User: A phenylalanine juts from a helix at the site I'm studying on GD17469, a protein from the melanogaster subgroup.

The target is: MDASNVKHEPSDASIITLESSDGVIFPAEFRVVKVSETVKTMLAASALENGGNAIVPLPNVDAFILNKILIWADHHKNDDAQATEAVEVIPGSPPVISPWDASFMDVDLPTLFEIVHAAKYLEIKDLVALCCKTLANMIRGKTPEQICSIFNITNDL

The starting minibinder is: NSIEERIKEVEEMAEVLFDLIKKLRKKAKKTKNKKKRKYLDLIIDFLIFVADEFFKELYELKKQ

Predicted structure:
Amino acid sequence: MDASNVKHEPSDASIITLESSDGVIFPAEFRVVKVSETVKTMLAASALENGGNAIVPLPNVDAFILNKILIWADHHKNDDAQATEAVEVIPGSPPVISPWDASFMDVDLPTLFEIVHAAKYLEIKDLVALCCKTLANMIRGKTPEQICSIFNITNDL
Amino acid sequence: NSIEERIKEVEEMAEVLFDLIKKLRKKAKKTKNKKKRKYLDLIIDFLIFVADEFFKELYELKKQ
Repeated sequence: MDASNVKHEPSDASIITLESSDGVIFPAEFRVVKVSETVKTMLAASALENGGNAIVPLPNVDAFILNKILIWADHHKNDDAQATEAVEVIPGSPPVISPWDASFMDVDLPTLFEIVHAAKYLEIKDLVALCCKTLANMIRGKTPEQICSIFNITNDL
Repeated sequence: NSIEERIKEVEEMAEVLFDLIKKLRKKAKKTKNKKKRKYLDLIIDFLIFVADEFFKELYELKKQ
């Protein structure tokens, strides 16, 4: 029986302590962080090995990026209760991004790249999808030279 | 037919990303500045990730 969100999960109101790569401690409710399959896996492993109150270390996510991801996760903490079970991307349709998510993605490009990297590490599928939609919108109909200009990638050595 | 049009669009975007990734990898090999190299590597990782998502979409679309 390998359902990670079954008997070993904390209650939604339980406080989970995360540690960023640069050592900053983030207390967060489980309902906020349960979107991360990586965090859920680490909590299950911690319950078996450390007695259940361990800090969840996130060595690949610094405090600045972790804070941004927690803001996104807090905004979306109730999305899966009633809405979509995920699934229905209509083939052939352009990606659609909500106004809030568009505002969240309005960051400089180095920050965007770090959010993608962290979202993939944390296995937050909806945030990963948002990042992909954002890039697809940026590159749609553009040449490699135009994309380099958007990403501020120059030909200087 | 909209499925065929989406397949063509995704294939074109994937080709653009593949060409860009190749160019950036060559540039990263020549870059000696560690900060610039790290920035290029982050961009390359992001582009590879998006290209992989396009490939997954193509696989699903072509199964239909």

How should I read your answers?

Reply: Every structure and binding effect is predicted from modelled interfaces, not measured. Each step is compared with the reference, the best design so far. Residues numbered up to 64 are the binder's, and higher ones are the target's.

User: The start has no reliable pose, so Arg6 in helix 1 has no assignable contacts. Is Arg6Met better, worse or the same for binding?

Reply: Far better, by prediction, and it becomes the reference. Met6 rests on Gly92 in a target loop. Removing a positive charge near Arg140 may help the binder settle.

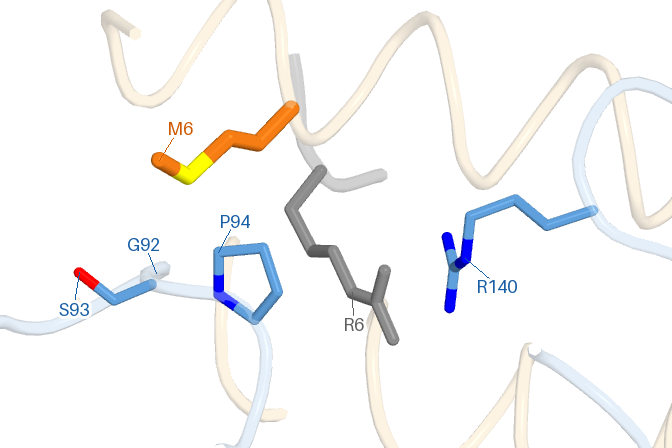
Arg6Met near Gly92 and Arg140, with the old side chain gray, the new one orange and target residues blue. Each close-up shows one of several predicted models, with close polar atoms joined by dashes; the text goes by what most predictions agree on, which may be fewer bonds.

User: Met6 touches Gly92, and Leu40 in helix 2 touches Ile153. Tell me if Met6Arg/Leu40Ile compromises binding.

Reply: Yes, predicted binding suffers badly, and no dependable pose remains. Restoring the starting arginine is probably enough to explain that, leaving Ile40 unjudged.

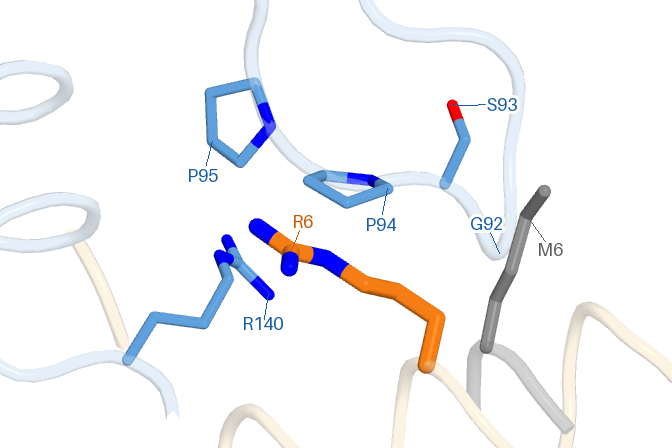
Met6Arg beside Gly92, Pro94 and Arg140.

User: In helix 2, Leu47 grazes Ile139, Ile147 and Phe151, while Glu53 contacts Cys132. Would Leu47Phe/Glu53Gln strengthen the grip?

Reply: Yes, the modelled grip strengthens, and both changes carry forward. Phe47 sits firmly against all those hydrophobic residues, and Gln53 keeps Cys132. The ring plausibly fills space that leucine leaves open, though either change could contribute.

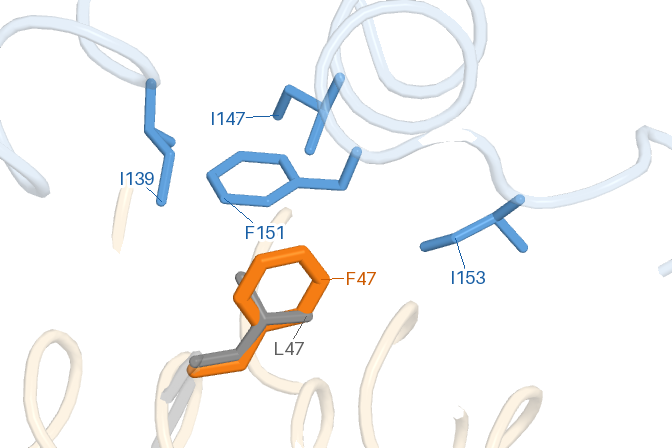
Leu47Phe among Ile139, Ile147 and Phe151.

User: Farther along helix 2, Phe54 lies on Ala136, and Glu57 brushes Gly92 and Arg140. Does Phe54Leu/Glu57Pro sacrifice binding strength?

Reply: Yes, much predicted strength is lost. Leu54 meets Pro91 instead, Pro57 makes no lasting contact, and Val50 leaves Ile139. Proline may distort the helix, but the changes aren't separated.

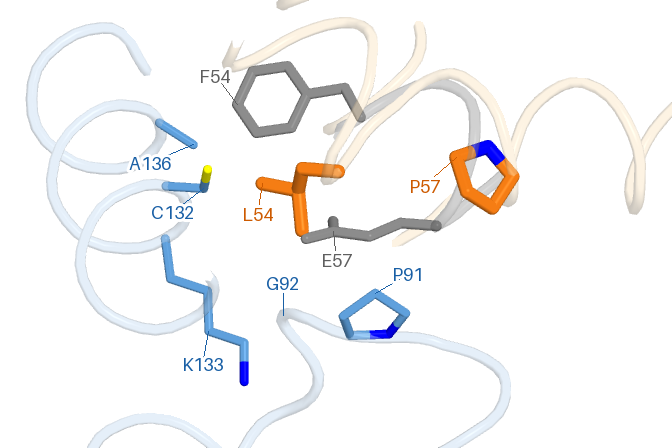
Phe54Leu/Glu57Pro near Pro91, Gly92 and Ala136, with the old binder laid onto the new pose.

User: Lys27 in helix 1 hydrogen-bonds to Thr154, forms a salt bridge with Asp156 and touches Leu157. Phe47 sits against Ile139, Ile147 and Phe151. How does Lys27Phe/Phe47Trp compare with the reference?

Reply: It is predicted to be far worse, with no trustworthy pose. Phenylalanine cannot replace lysine's polar bonds, and tryptophan may overfill the hydrophobic patch. Either could be responsible.

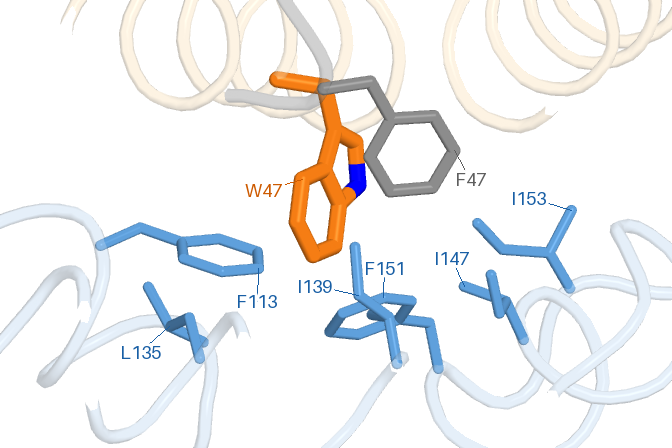
Phe47Trp amid Ile139, Ile147, Phe151 and Ile153.

User: Leu42 in helix 2 leans on Phe113 and His117. Tell me if Leu42Pro compromises binding.

Reply: Yes, severely in the prediction. Pro42 has no stable contact, Ile43 loses Phe151, and Phe47 loses Ile139. Proline lacks the backbone hydrogen a helix needs, so the disturbance probably spreads to its neighbours.

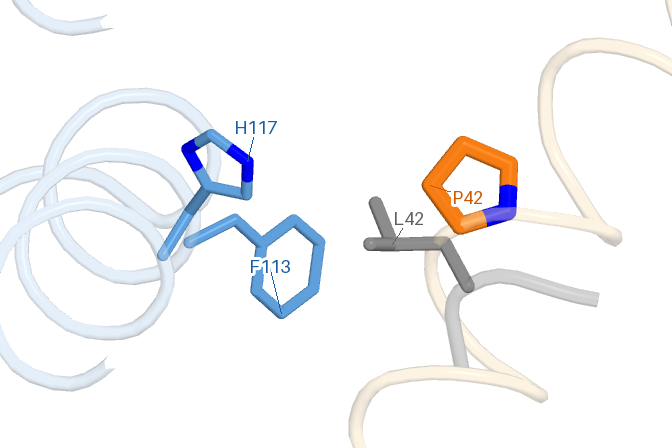
Leu42Pro beside Phe113 and His117.

User: Leu61, late in helix 2, rests on Gly92. Would Leu61Phe tighten the grip?

Reply: No, the computed grip weakens sharply. Phe61 fails to hold the loop, and both Phe47 and Val50 lose Ile139. The ring may fit poorly here and unsettle the helix's packing.

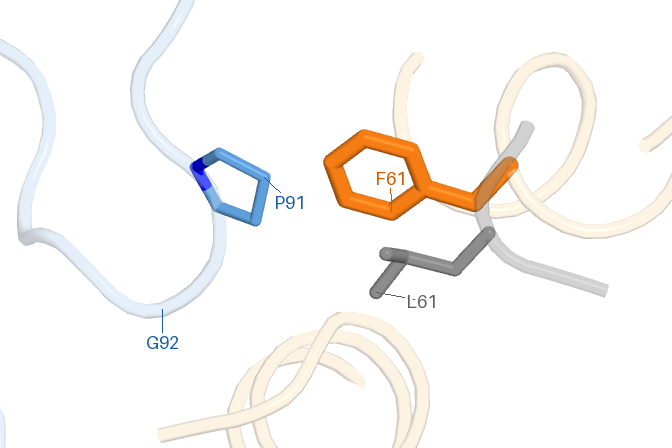
Leu61Phe near Pro91 and Gly92.

User: Leu61 still rests on Gly92, and Gln64, at the binder's tip, skims Ile90 and Pro91. Does Leu61His/Gln64Met sacrifice strength?

Reply: Yes, a great deal, as modelled. His61 only grazes Gly92, and Met64 finds no regular partner. Another ring at 61 may be the trouble, although Met64 could share the blame.

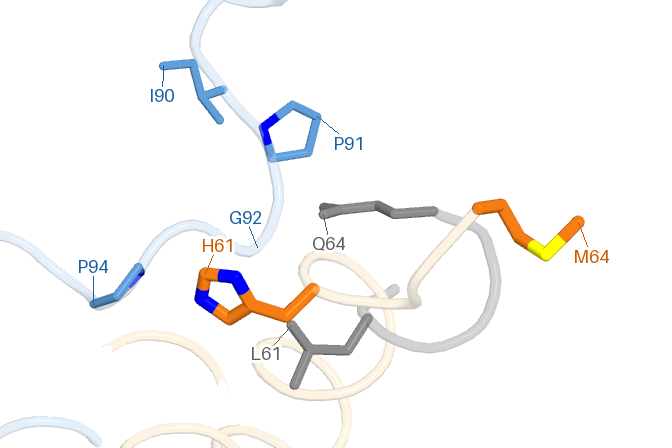
Leu61His/Gln64Met alongside Ile90, Pro91 and Gly92.

User: Val50, midway along helix 2, contacts Leu135, Ala136 and Ile139. Is Val50Ala better, worse or the same?

Reply: About the same, by prediction, so the reference keeps valine. Ala50 retains only Leu135, while Gln53 picks up Ala136 and Phe49 reaches Lys120. Those contacts may offset the smaller side chain.

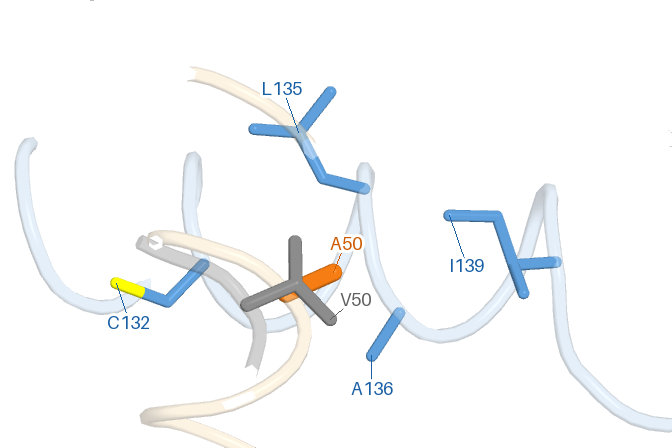
Val50Ala facing Leu135, Ala136 and Ile139.

User: Leu42 touches Phe113 and His117. Phe49, also in helix 2, spans Val116, Val128, Cys131, Cys132 and Leu135. Tell me if Leu42Asp/Phe49Leu compromises binding.

Reply: It doesn't; predicted binding strengthens, and this becomes the reference. Asp42 keeps Phe113 and hydrogen-bonds to His117, while Leu49 holds only Cys132. The polar bond may help, but the contacts don't fully explain a gain with so much packing lost.

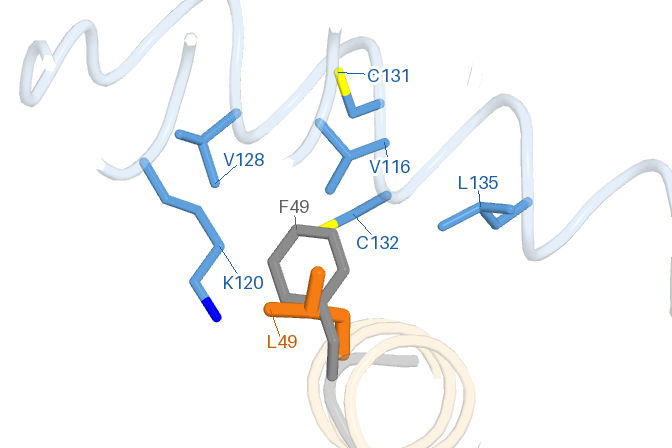
Phe49Leu near Val116, Cys131, Cys132 and Leu135.

User: Leu20 in helix 1 sits on Pro144 and Ile147, and Asp42 touches Phe113 and bonds to His117. Would Leu20Phe/Asp42Thr strengthen the grip?

Reply: No, the grip is expected to be far weaker. Phe20 adds Cys148 and Leu157 to its contacts, but Thr42 merely brushes His117. The lost hydrogen bond or crowding by the ring could outweigh the added packing.

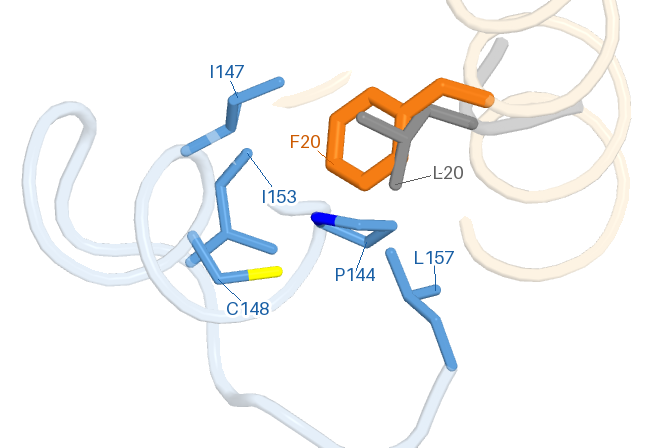
Leu20Phe against Pro144, Ile147, Cys148 and Leu157.

User: Leu20 contacts Pro144 and Ile147, while Leu61 now touches Gly92 only lightly. Does Leu20Thr/Leu61Ile sacrifice strength?

Reply: Yes, predicted strength falls steeply. Thr20 keeps its partners, but Ile61 loses the loop and the binder shifts. Lys23 and Leu24 leave Leu157, and Lys27 loses its bond to Thr154. Both new residues branch close to the backbone, which may suit these helices less than leucine does.

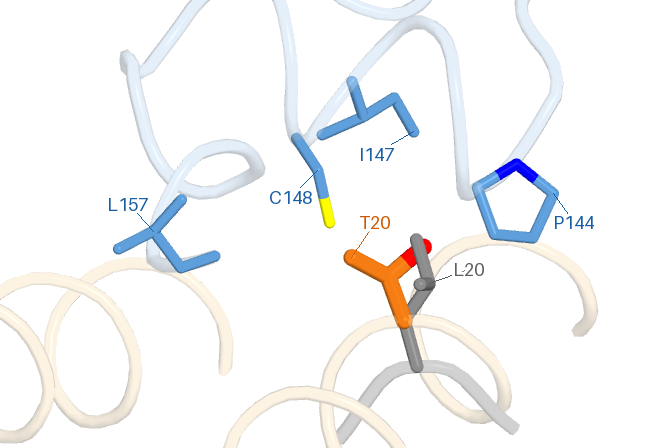
Leu20Thr beside Pro144 and Ile147.

User: In helix 2, Phe46 covers Phe113, Val116, His117 and Leu135, and Glu57 now forms a salt bridge with Arg140. Is Phe46Ile/Glu57Val better, worse or the same?

Reply: Far worse, in the model. Ile46 loses His117, as does Asp42, and Val57 only skims Val89. Isoleucine's shorter reach and the missing charge pair are both plausible causes.

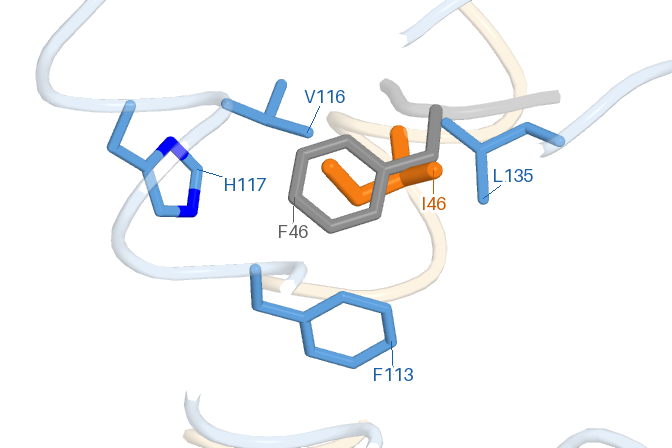
Phe46Ile among Phe113, Val116, His117 and Leu135.

User: Ile43 in helix 2 lies against Phe113 and Phe151, while Phe54 now grazes Ala136 and Arg140. Tell me if Ile43Glu/Phe54His compromises binding.

Reply: Yes, predicted binding drops heavily, and no convincing pose emerges. Burying a charge against those aromatic rings is probably costly, though His54 may also contribute.

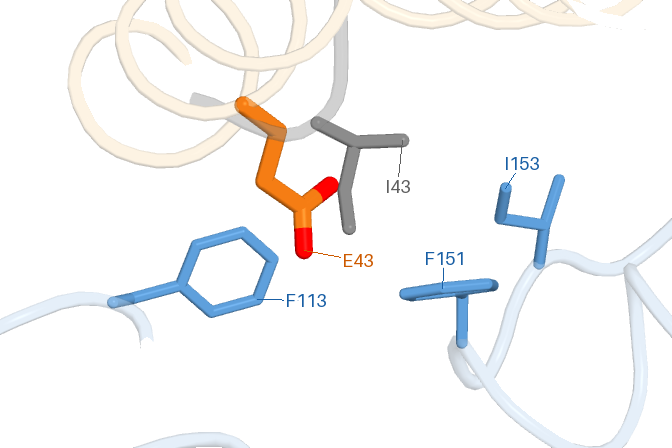
Ile43Glu near Phe113, Phe151 and Ile153.

User: Tyr39 in helix 2 touches Phe113 and hydrogen-bonds to the backbone of Phe151, while Ile43 contacts both rings. Would Tyr39Leu/Ile43Arg strengthen the grip?

Reply: No, the modelled grip is much weaker. Leu39 makes no persistent contact, while Arg43 keeps Phe113 and bonds to the backbone of Thr154. The binder shifts, taking Leu20 off Pro144 and Ile147. Losing tyrosine's hydroxyl or placing a charge at 43 could each explain this.

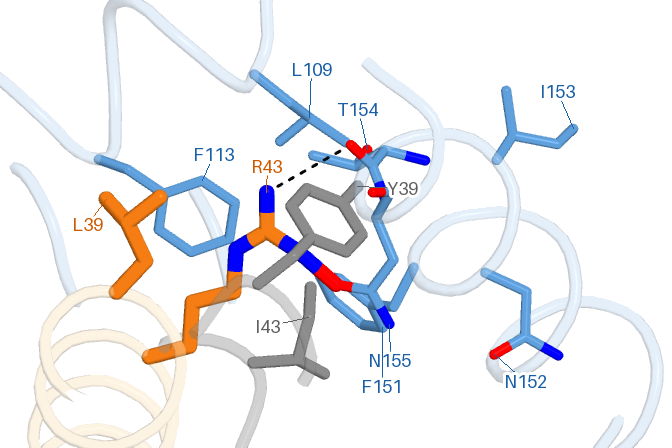
Tyr39Leu/Ile43Arg around Phe113, Phe151 and Thr154.

User: Asp45 in helix 2 has no steady partner, and Phe46 covers Phe113, Val116, His117 and Leu135. Does Asp45Glu/Phe46Met sacrifice strength?

Reply: No, predicted strength improves, and both changes are kept. Glu45 hydrogen-bonds to His117, which Asp42 releases, and forms a salt bridge with Lys120. Met46 preserves all of phenylalanine's contacts. Glutamate's extra carbon probably supplies the reach, though flexible methionine may help too.

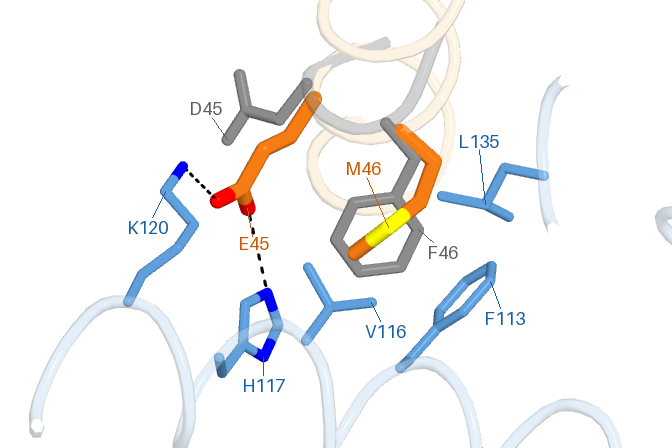
Asp45Glu/Phe46Met facing Phe113, Val116, His117, Lys120 and Leu135.

User: Which design is best overall?

Reply: That latest reference, carrying Arg6Met/Leu42Asp/Asp45Glu/Phe46Met/Leu47Phe/Phe49Leu/Glu53Gln. It has a confidently modelled interface and is predicted to bind far better than the start.

Its sequence is: NSIEEMIKEVEEMAEVLFDLIKKLRKKAKKTKNKKKRKYLDDIIEMFILVADQFFKELYELKKQ

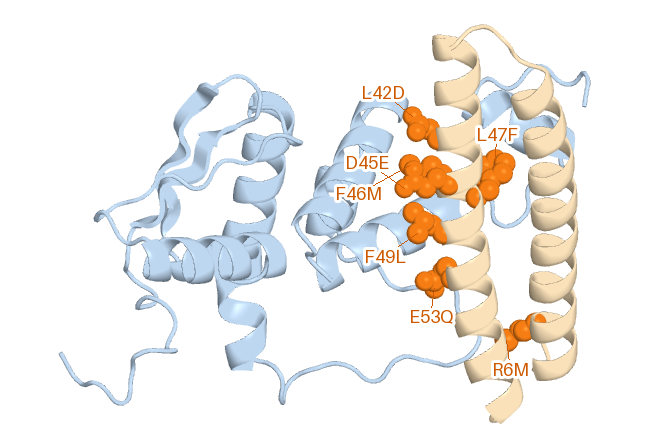
The final complex, with the target pale blue, the binder pale orange and side chains differing from the start as orange spheres.

User: What does this target want from a binder?

Reply: The predictions favor a hydrophobic core on helix 2: Ile43 against Phe113 and Ile153, a long nonpolar residue like Met46 reaching Val116 and Leu135, and Phe47 against Ile139, Ile147 and Phe151. Leu20 and Leu24 extend that packing from helix 1, while Met6 and Leu61 meet the loop at Gly92. Position 50 tolerates alanine.

Around the core, they favor polar partners with enough reach: Lys27 for Thr154 and Asp156, Tyr39 for the Phe151 backbone, Glu45 for His117 and Lys120, and Glu57 for Arg140.

The clearest things to avoid are arginine at 6, proline within helix 2 and phenylalanine at 61. Charge at 43, tryptophan at 47 and replacing Leu20 also look unfavorable, though that evidence comes only from paired changes.